# Shaping a nanobody against a Paracoccaceae monoamine oxidase

The surface this nanobody covers on its target, a monoamine oxidase from Paracoccaceae, consists of a short stretch of helix, the loop that follows it, a second loop and nearby strand residues. All structures and binding outcomes here come from computer prediction, with nothing measured experimentally.

Target sequence (possibly one domain of the protein): MSLFYEDVQTGASYTTPVHRITETDIADFCRLTRDHHPLHTDAAYARGAGFPGLIAHGLYGLALMEGLKTELHLYDESSIASLGWDKVRFRTPLLANDIVHVEMDFVAKRESRGRGVVTEAVRLMRGADVVMDAEHVSLIRIRG

Starting nanobody: EVQLVESGGGLVQAGGSLRLSCVASGITISGNNMAWYRQPPGNERDWVATISDVFTLYADSVKGRFTVSRDNAKNTLYLQMNSLEPEDTATYYCWDAYNKIWGQGTLVTVSS

Residues are numbered sequentially along each chain, with no antibody numbering scheme. Each mutant is built on and compared with the parent, the best design so far. Mutations always refer to the binder.

## Mutant 1

Problem: What does F55L/T56R, in CDR2, do to the starting design?

Solution: Predicted affinity decreases sharply. In the parent, binder F55 rests against target F51, T92 and P93, while binder T56 only grazes T92. The mutant has no reliable modelled placement. Losing the aromatic ring or adding a long, charged neighbour could each be responsible.

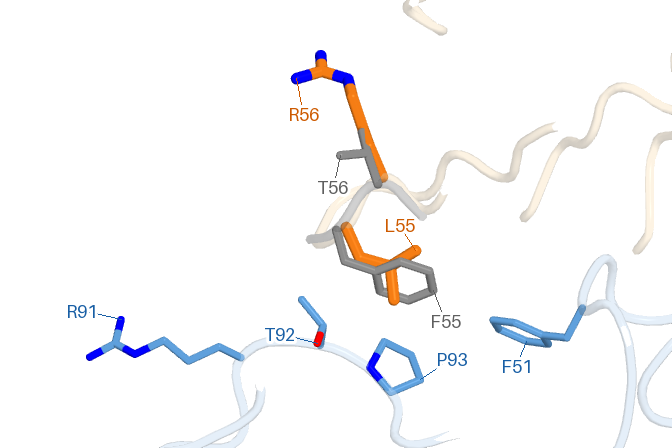
F55L/T56R near target F51, T92 and P93, with old side chains gray, new ones orange and target residues blue. Only one of the repeated predictions is pictured each time, with dashes for its possible hydrogen bonds; some don't hold up in repeat predictions, and the text doesn't count them.

## Mutant 2

Problem: How does F55L/L57F, which swaps two CDR2 side chains, fare?

Solution: Computed binding goes far down, and the pose becomes uncertain. Binder F55 and L57 both lie against target F51 in the parent. The swap preserves overall hydrophobicity, so shape and position probably matter here.

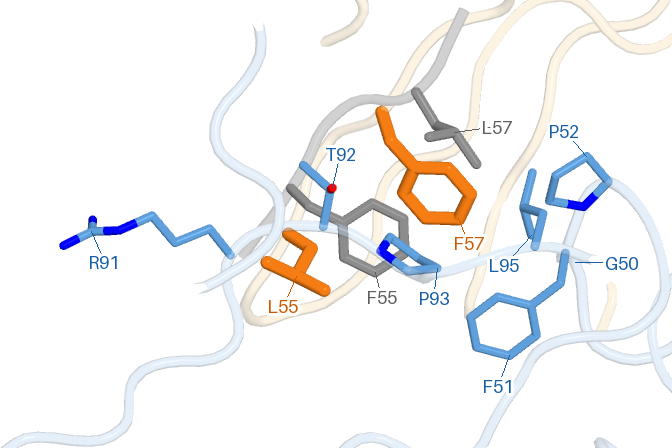
F55L/L57F beside target F51, P52, T92 and P93.

## Mutant 3

Problem: Is F55Y/T56D expected to help or hurt?

Solution: It is expected to hurt badly, leaving no dependable pose. Tyrosine keeps a ring for target F51, T92 and P93 but adds a hydroxyl, and aspartate brings a charge near T92. Either polar group might suit this largely nonpolar patch poorly.

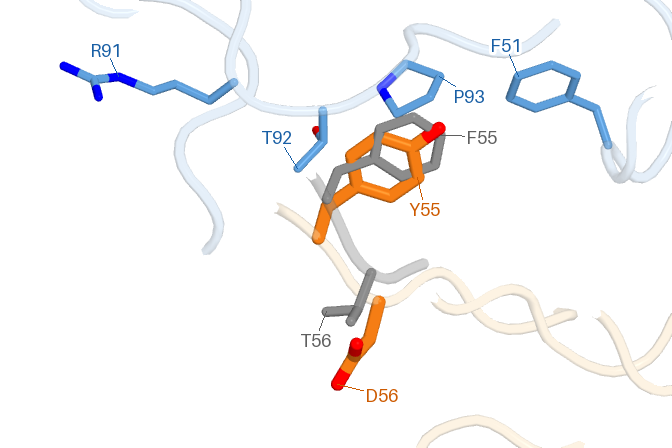
F55Y/T56D with target F51, R91, T92 and P93.

## Mutant 4

Problem: What follows from F55L/K100H, spanning CDR2 and CDR3?

Solution: The predicted effect is strongly negative. Binder K100 hydrogen-bonds to the backbone of target G48 in the parent, and the shorter histidine may not reach, though the mutant's pose is too uncertain to tell. Every F55L mutant so far fares poorly, which casts suspicion on leucine without isolating it.

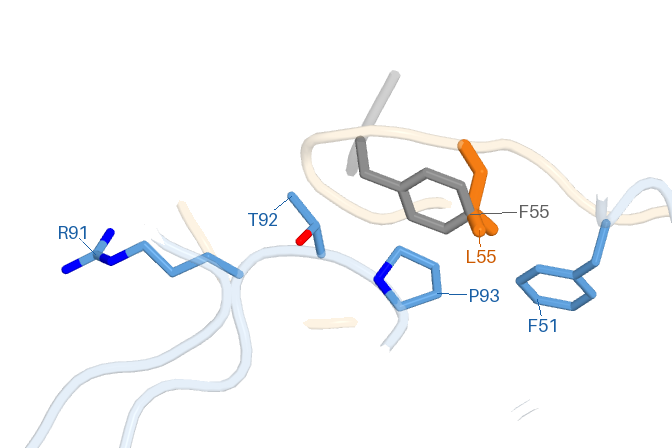
F55L next to target F51, R91, T92 and P93.

## Mutant 5

Problem: How does F55W/W95Y, exchanging aromatics in CDR2 and CDR3, compare with the parent?

Solution: Predicted affinity increases. Binder W55 keeps the contacts with target F51, T92 and P93, offering them a broader ring. Binder W95 merely brushes target R47 and G48, whereas Y95 hydrogen-bonds to the G48 backbone. Either change may contribute, and both pass into the new parent.

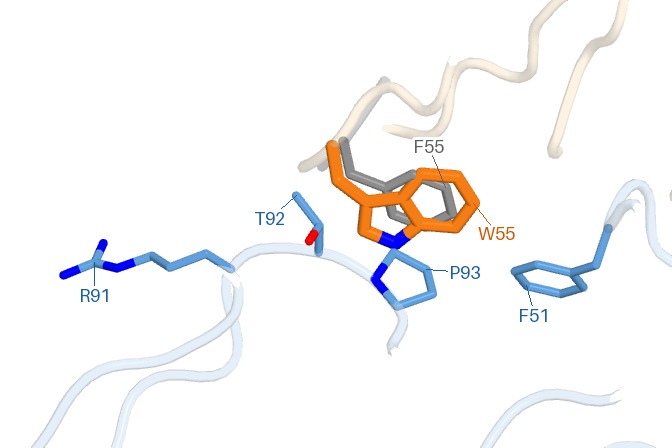
F55W against target F51, R91, T92 and P93.

## Mutant 6

Problem: What is the effect of Y95L/A97M in CDR3?

Solution: This is expected to be a much weaker binder, and it has no convincing pose. Leucine cannot make the hydrogen bond from binder Y95 to target G48. Methionine may also crowd the spot where the small binder A97 sits against target A49.

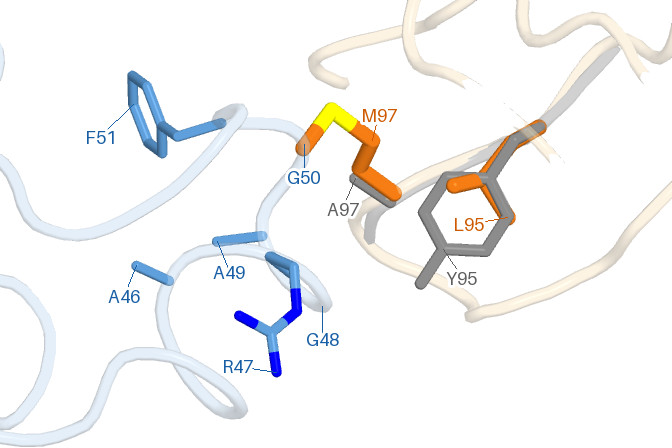
Y95L/A97M overlaid on the parent's pose, near target R47, G48, A49 and G50.

## Mutant 7

Problem: What happens with A97G/Y98G, which puts two glycines in CDR3?

Solution: Computed binding goes up. Binder A97's packing on target A49 gives way to light contact between G97 and target G48, A49 and G50. Binder position 98 has no persistent contact before or after. These contacts do not explain the gain, though a more flexible loop might settle more comfortably. Both glycines are carried forward.

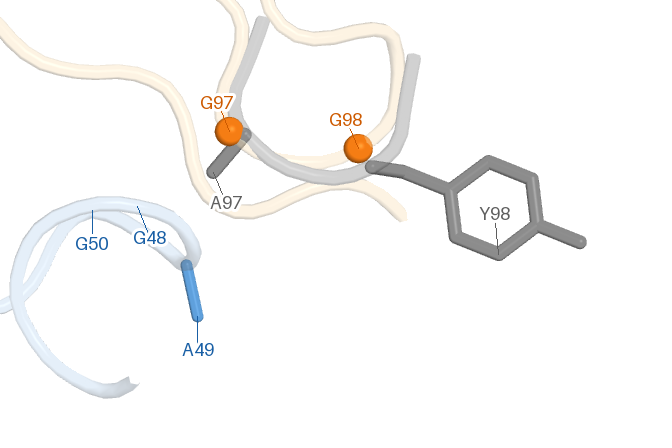
A97G/Y98G beside target G48, A49 and G50.

## Mutant 8

Problem: Does T50A/K100N, in CDR2 and CDR3, raise or lower predicted affinity?

Solution: Predicted affinity decreases. Binder T50 loses its hydrogen bond to the backbone of target G50, which alanine only skims. Binder K100 both bonds to and packs against target G48, while N100 makes no lasting contact. A new hydrogen bond from binder framework W47 to the target G50 backbone apparently does not make up for these losses.

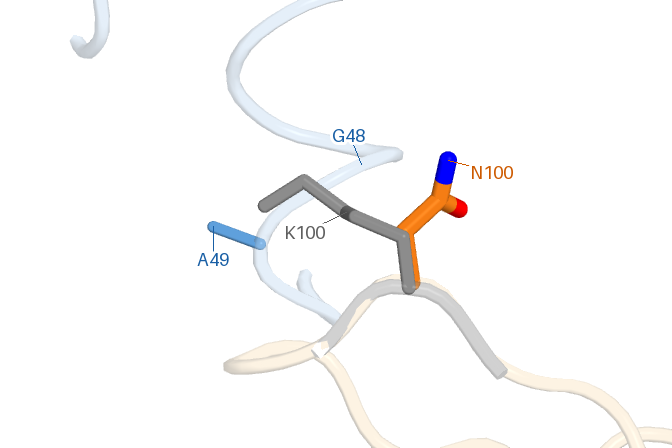
K100N near target G48 and A49.

## Mutant 9

Problem: How does the design respond to L57D/G97L?

Solution: The predicted effect is negative and large, with no trustworthy pose. Binder L57 now lies against target P93, a nonpolar partner ill suited to aspartate. Leucine at binder 97 adds bulk close to target G48, A49 and G50. Crowding would fit the A97M mutant too, but neither substitution is tested alone.

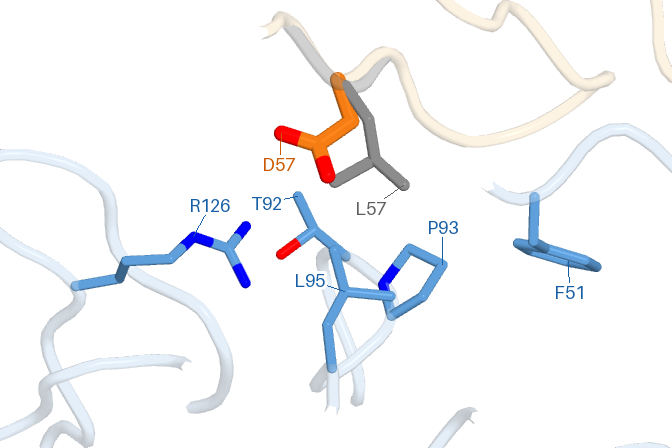
L57D superimposed on the parent's pose, with target F51, T92, P93 and L95.

## Mutant 10

Problem: What does A35V, in CDR1, do?

Solution: It is expected to help. Binder A35 hardly reaches target G50, while V35 packs against it. Glycine has no side chain to cover its backbone, and valine's extra methyl groups plausibly fill the space above it. This single mutation earns the credit and joins the parent.

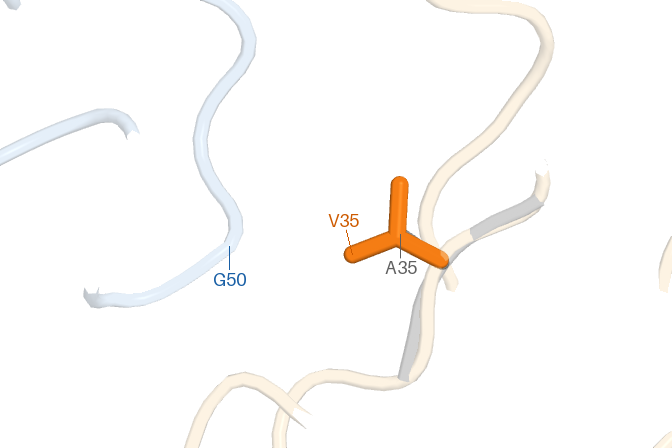
A35V facing target G50.

## Mutant 11

Problem: Which way does Y95N, in CDR3, move the prediction?

Solution: Computed binding goes down. Binder Y95 packs on target G48 and bonds to its backbone, but N95 keeps no stable contact. Binder K100 also loses its hold on G48, although binder G98 gains a backbone-to-backbone hydrogen bond there. Tyrosine seems to supply reach and perhaps to support the loop's arrangement, which a short polar residue cannot do.

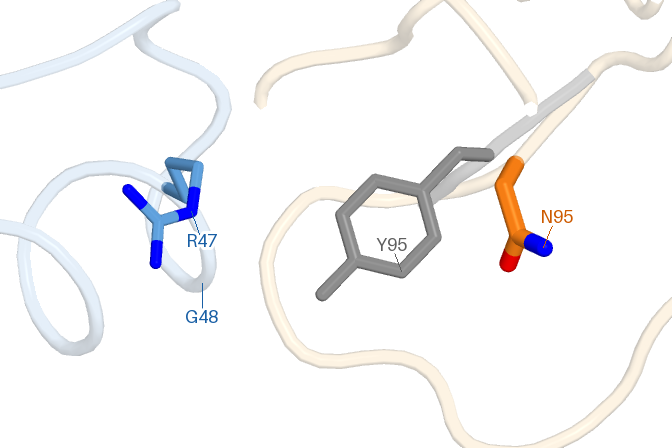
Y95N alongside target R47 and G48.

## Mutant 12

Problem: How does W55Y compare with the parent?

Solution: The mutant is expected to be a weaker binder. Binder Y55 still contacts target T92 and P93 but loses F51. With nothing else mutated, this shows a predicted preference for tryptophan over tyrosine, probably because its broad, mostly nonpolar face spans both target loops.

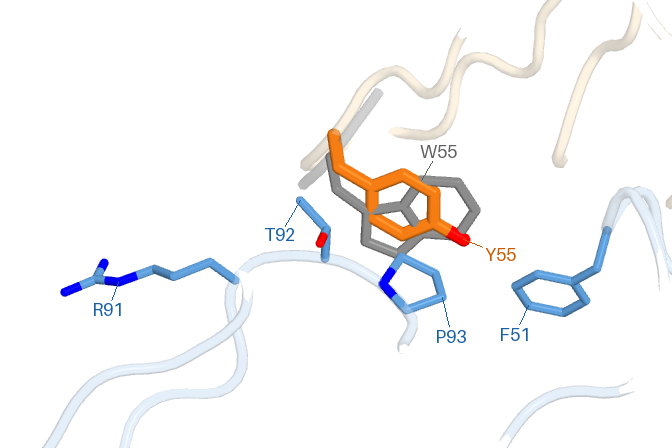
W55Y with target F51, R91, T92 and P93.

## Mutant 13

Problem: What is the outcome of T50P/K100S?

Solution: Predicted affinity is essentially unchanged, and the parent stays. Binder P50 trades threonine's hydrogen bond to target G50 for packing on target P52, and binder N33 gains packing on G50. Binder S100 retains only a faint contact with target G48. The new packing may offset the lost hydrogen bonds, so neither bond appears indispensable.

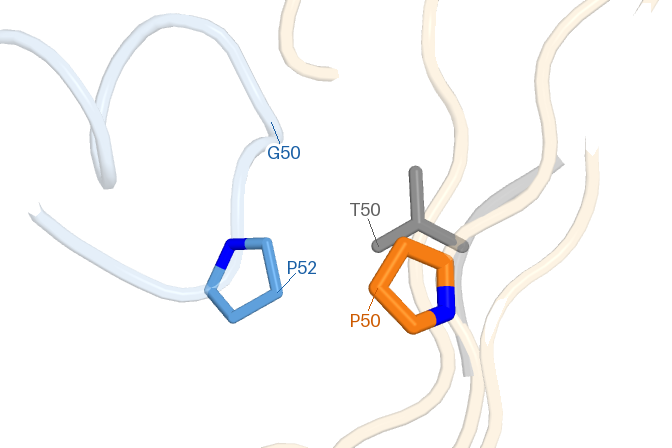
T50P near target G50 and P52.

## Mutant 14

Problem: What does L57W/Y95T do to computed binding?

Solution: It goes down steeply, and the binder cannot be placed with confidence. Tryptophan may be too large where binder L57 meets target P93. Threonine is probably too short to reproduce binder Y95's contacts with target G48, as with asparagine. Their separate effects are unknown.

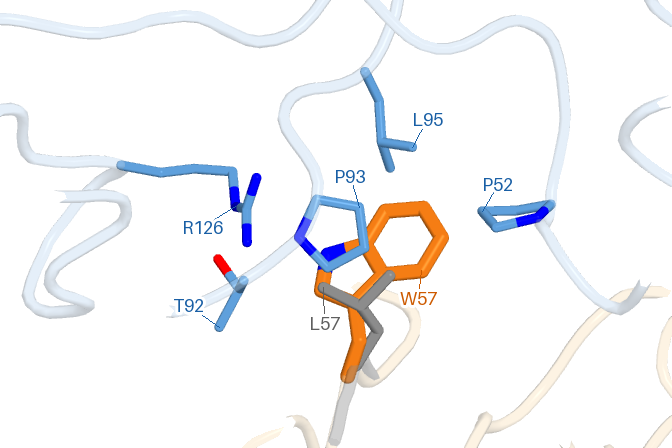
L57W laid over the parent's pose, among target P52, T92, P93 and L95.

## Mutant 15

Problem: How does V35A/K100Q, in CDR1 and CDR3, fare?

Solution: The predicted effect is negative. Binder A35 gives up valine's packing on target G50, although binder Y95 now packs there. Binder Q100 only grazes target G48, losing lysine's hydrogen bond and packing. Undoing the favorable A35V could account for the decline, so glutamine's share is unclear.

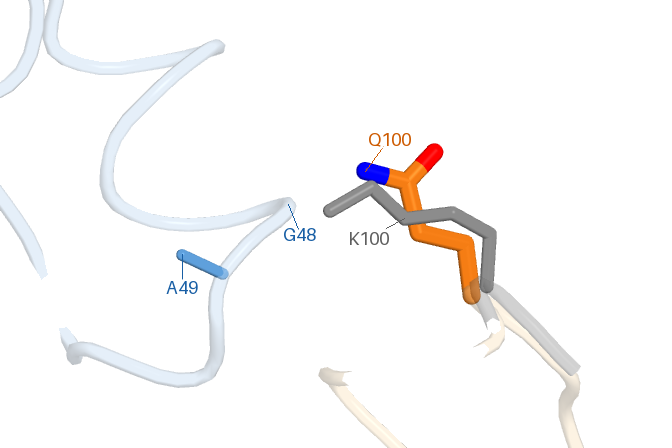
K100Q beside target G48 and A49.

## Mutant 16

Problem: What results from V35T/Y95S, which introduces two small hydroxyl side chains?

Solution: Predicted affinity decreases greatly. Binder T35 resembles valine in shape but is more polar and scarcely meets target G50. Binder S95 loses tyrosine's contacts with target G48, and binder K100 lets go too, as with Y95N. Binder G98 gains a backbone hydrogen bond to G48 and binder L57 packs on target L95, apparently too little to compensate.

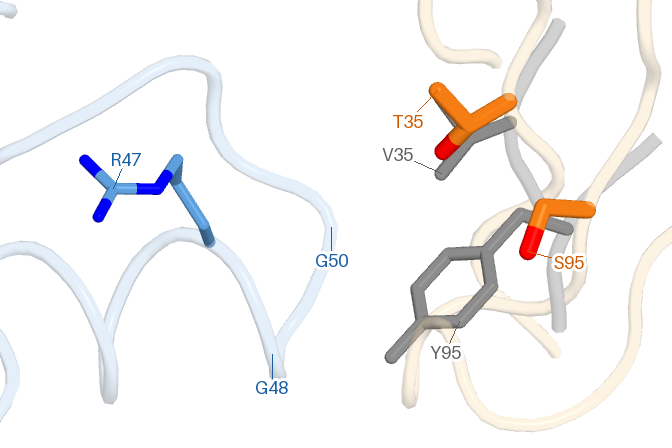
V35T/Y95S with target R47, G48 and G50.

## The best design and what the target favors

Mutant 10 is the best overall. It carries A35V/F55W/W95Y/A97G/Y98G, has a confidently modelled interface and is expected to be a much stronger binder than the starting design.

Its sequence: EVQLVESGGGLVQAGGSLRLSCVASGITISGNNMVWYRQPPGNERDWVATISDVWTLYADSVKGRFTVSRDNAKNTLYLQMNSLEPEDTATYYCYDGGNKIWGQGTLVTVSS

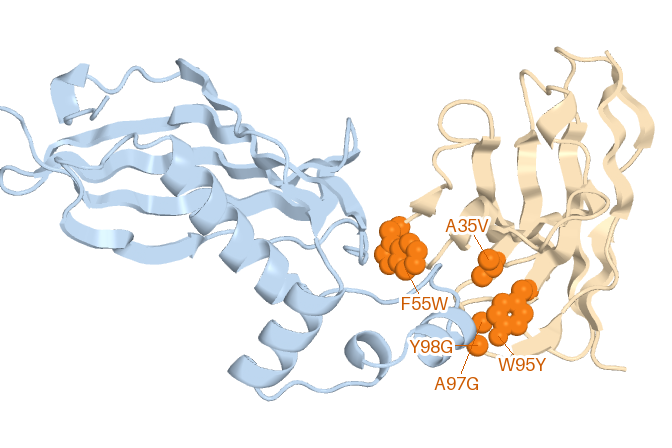
The whole final complex, with the target pale blue, the binder pale orange and side chains that differ from the start as orange spheres.

The predictions favor a broad aromatic at binder 55, best of all tryptophan, across target F51, T92 and P93. Beside it, leucine at binder 57 covers P93, and every mutant replacing it fares poorly, always with a second mutation present.

Along target G48 to G50, they favor close packing and hydrogen bonds to the exposed backbone: tyrosine at binder 95 reaching G48, nonpolar valine at 35 against G50, and the glycine pair at 97 and 98. Binder T50 and K100 also bond to this stretch, though proline and serine together do about as well.

Other contacts persist but are never varied. Binder N33 bonds to the target A49 backbone, binder W47 packs on target P52, and binder K63 forms a salt bridge with target D129 while lying near the like-charged R126.

The predictions argue against tyrosine at binder 55 and short polar residues at 95. On the weaker evidence of paired mutations, they also suggest avoiding leucine at 55 or 95, charge at 56 or 57, larger rings at 57, a polar residue at 35 and bulk at 97.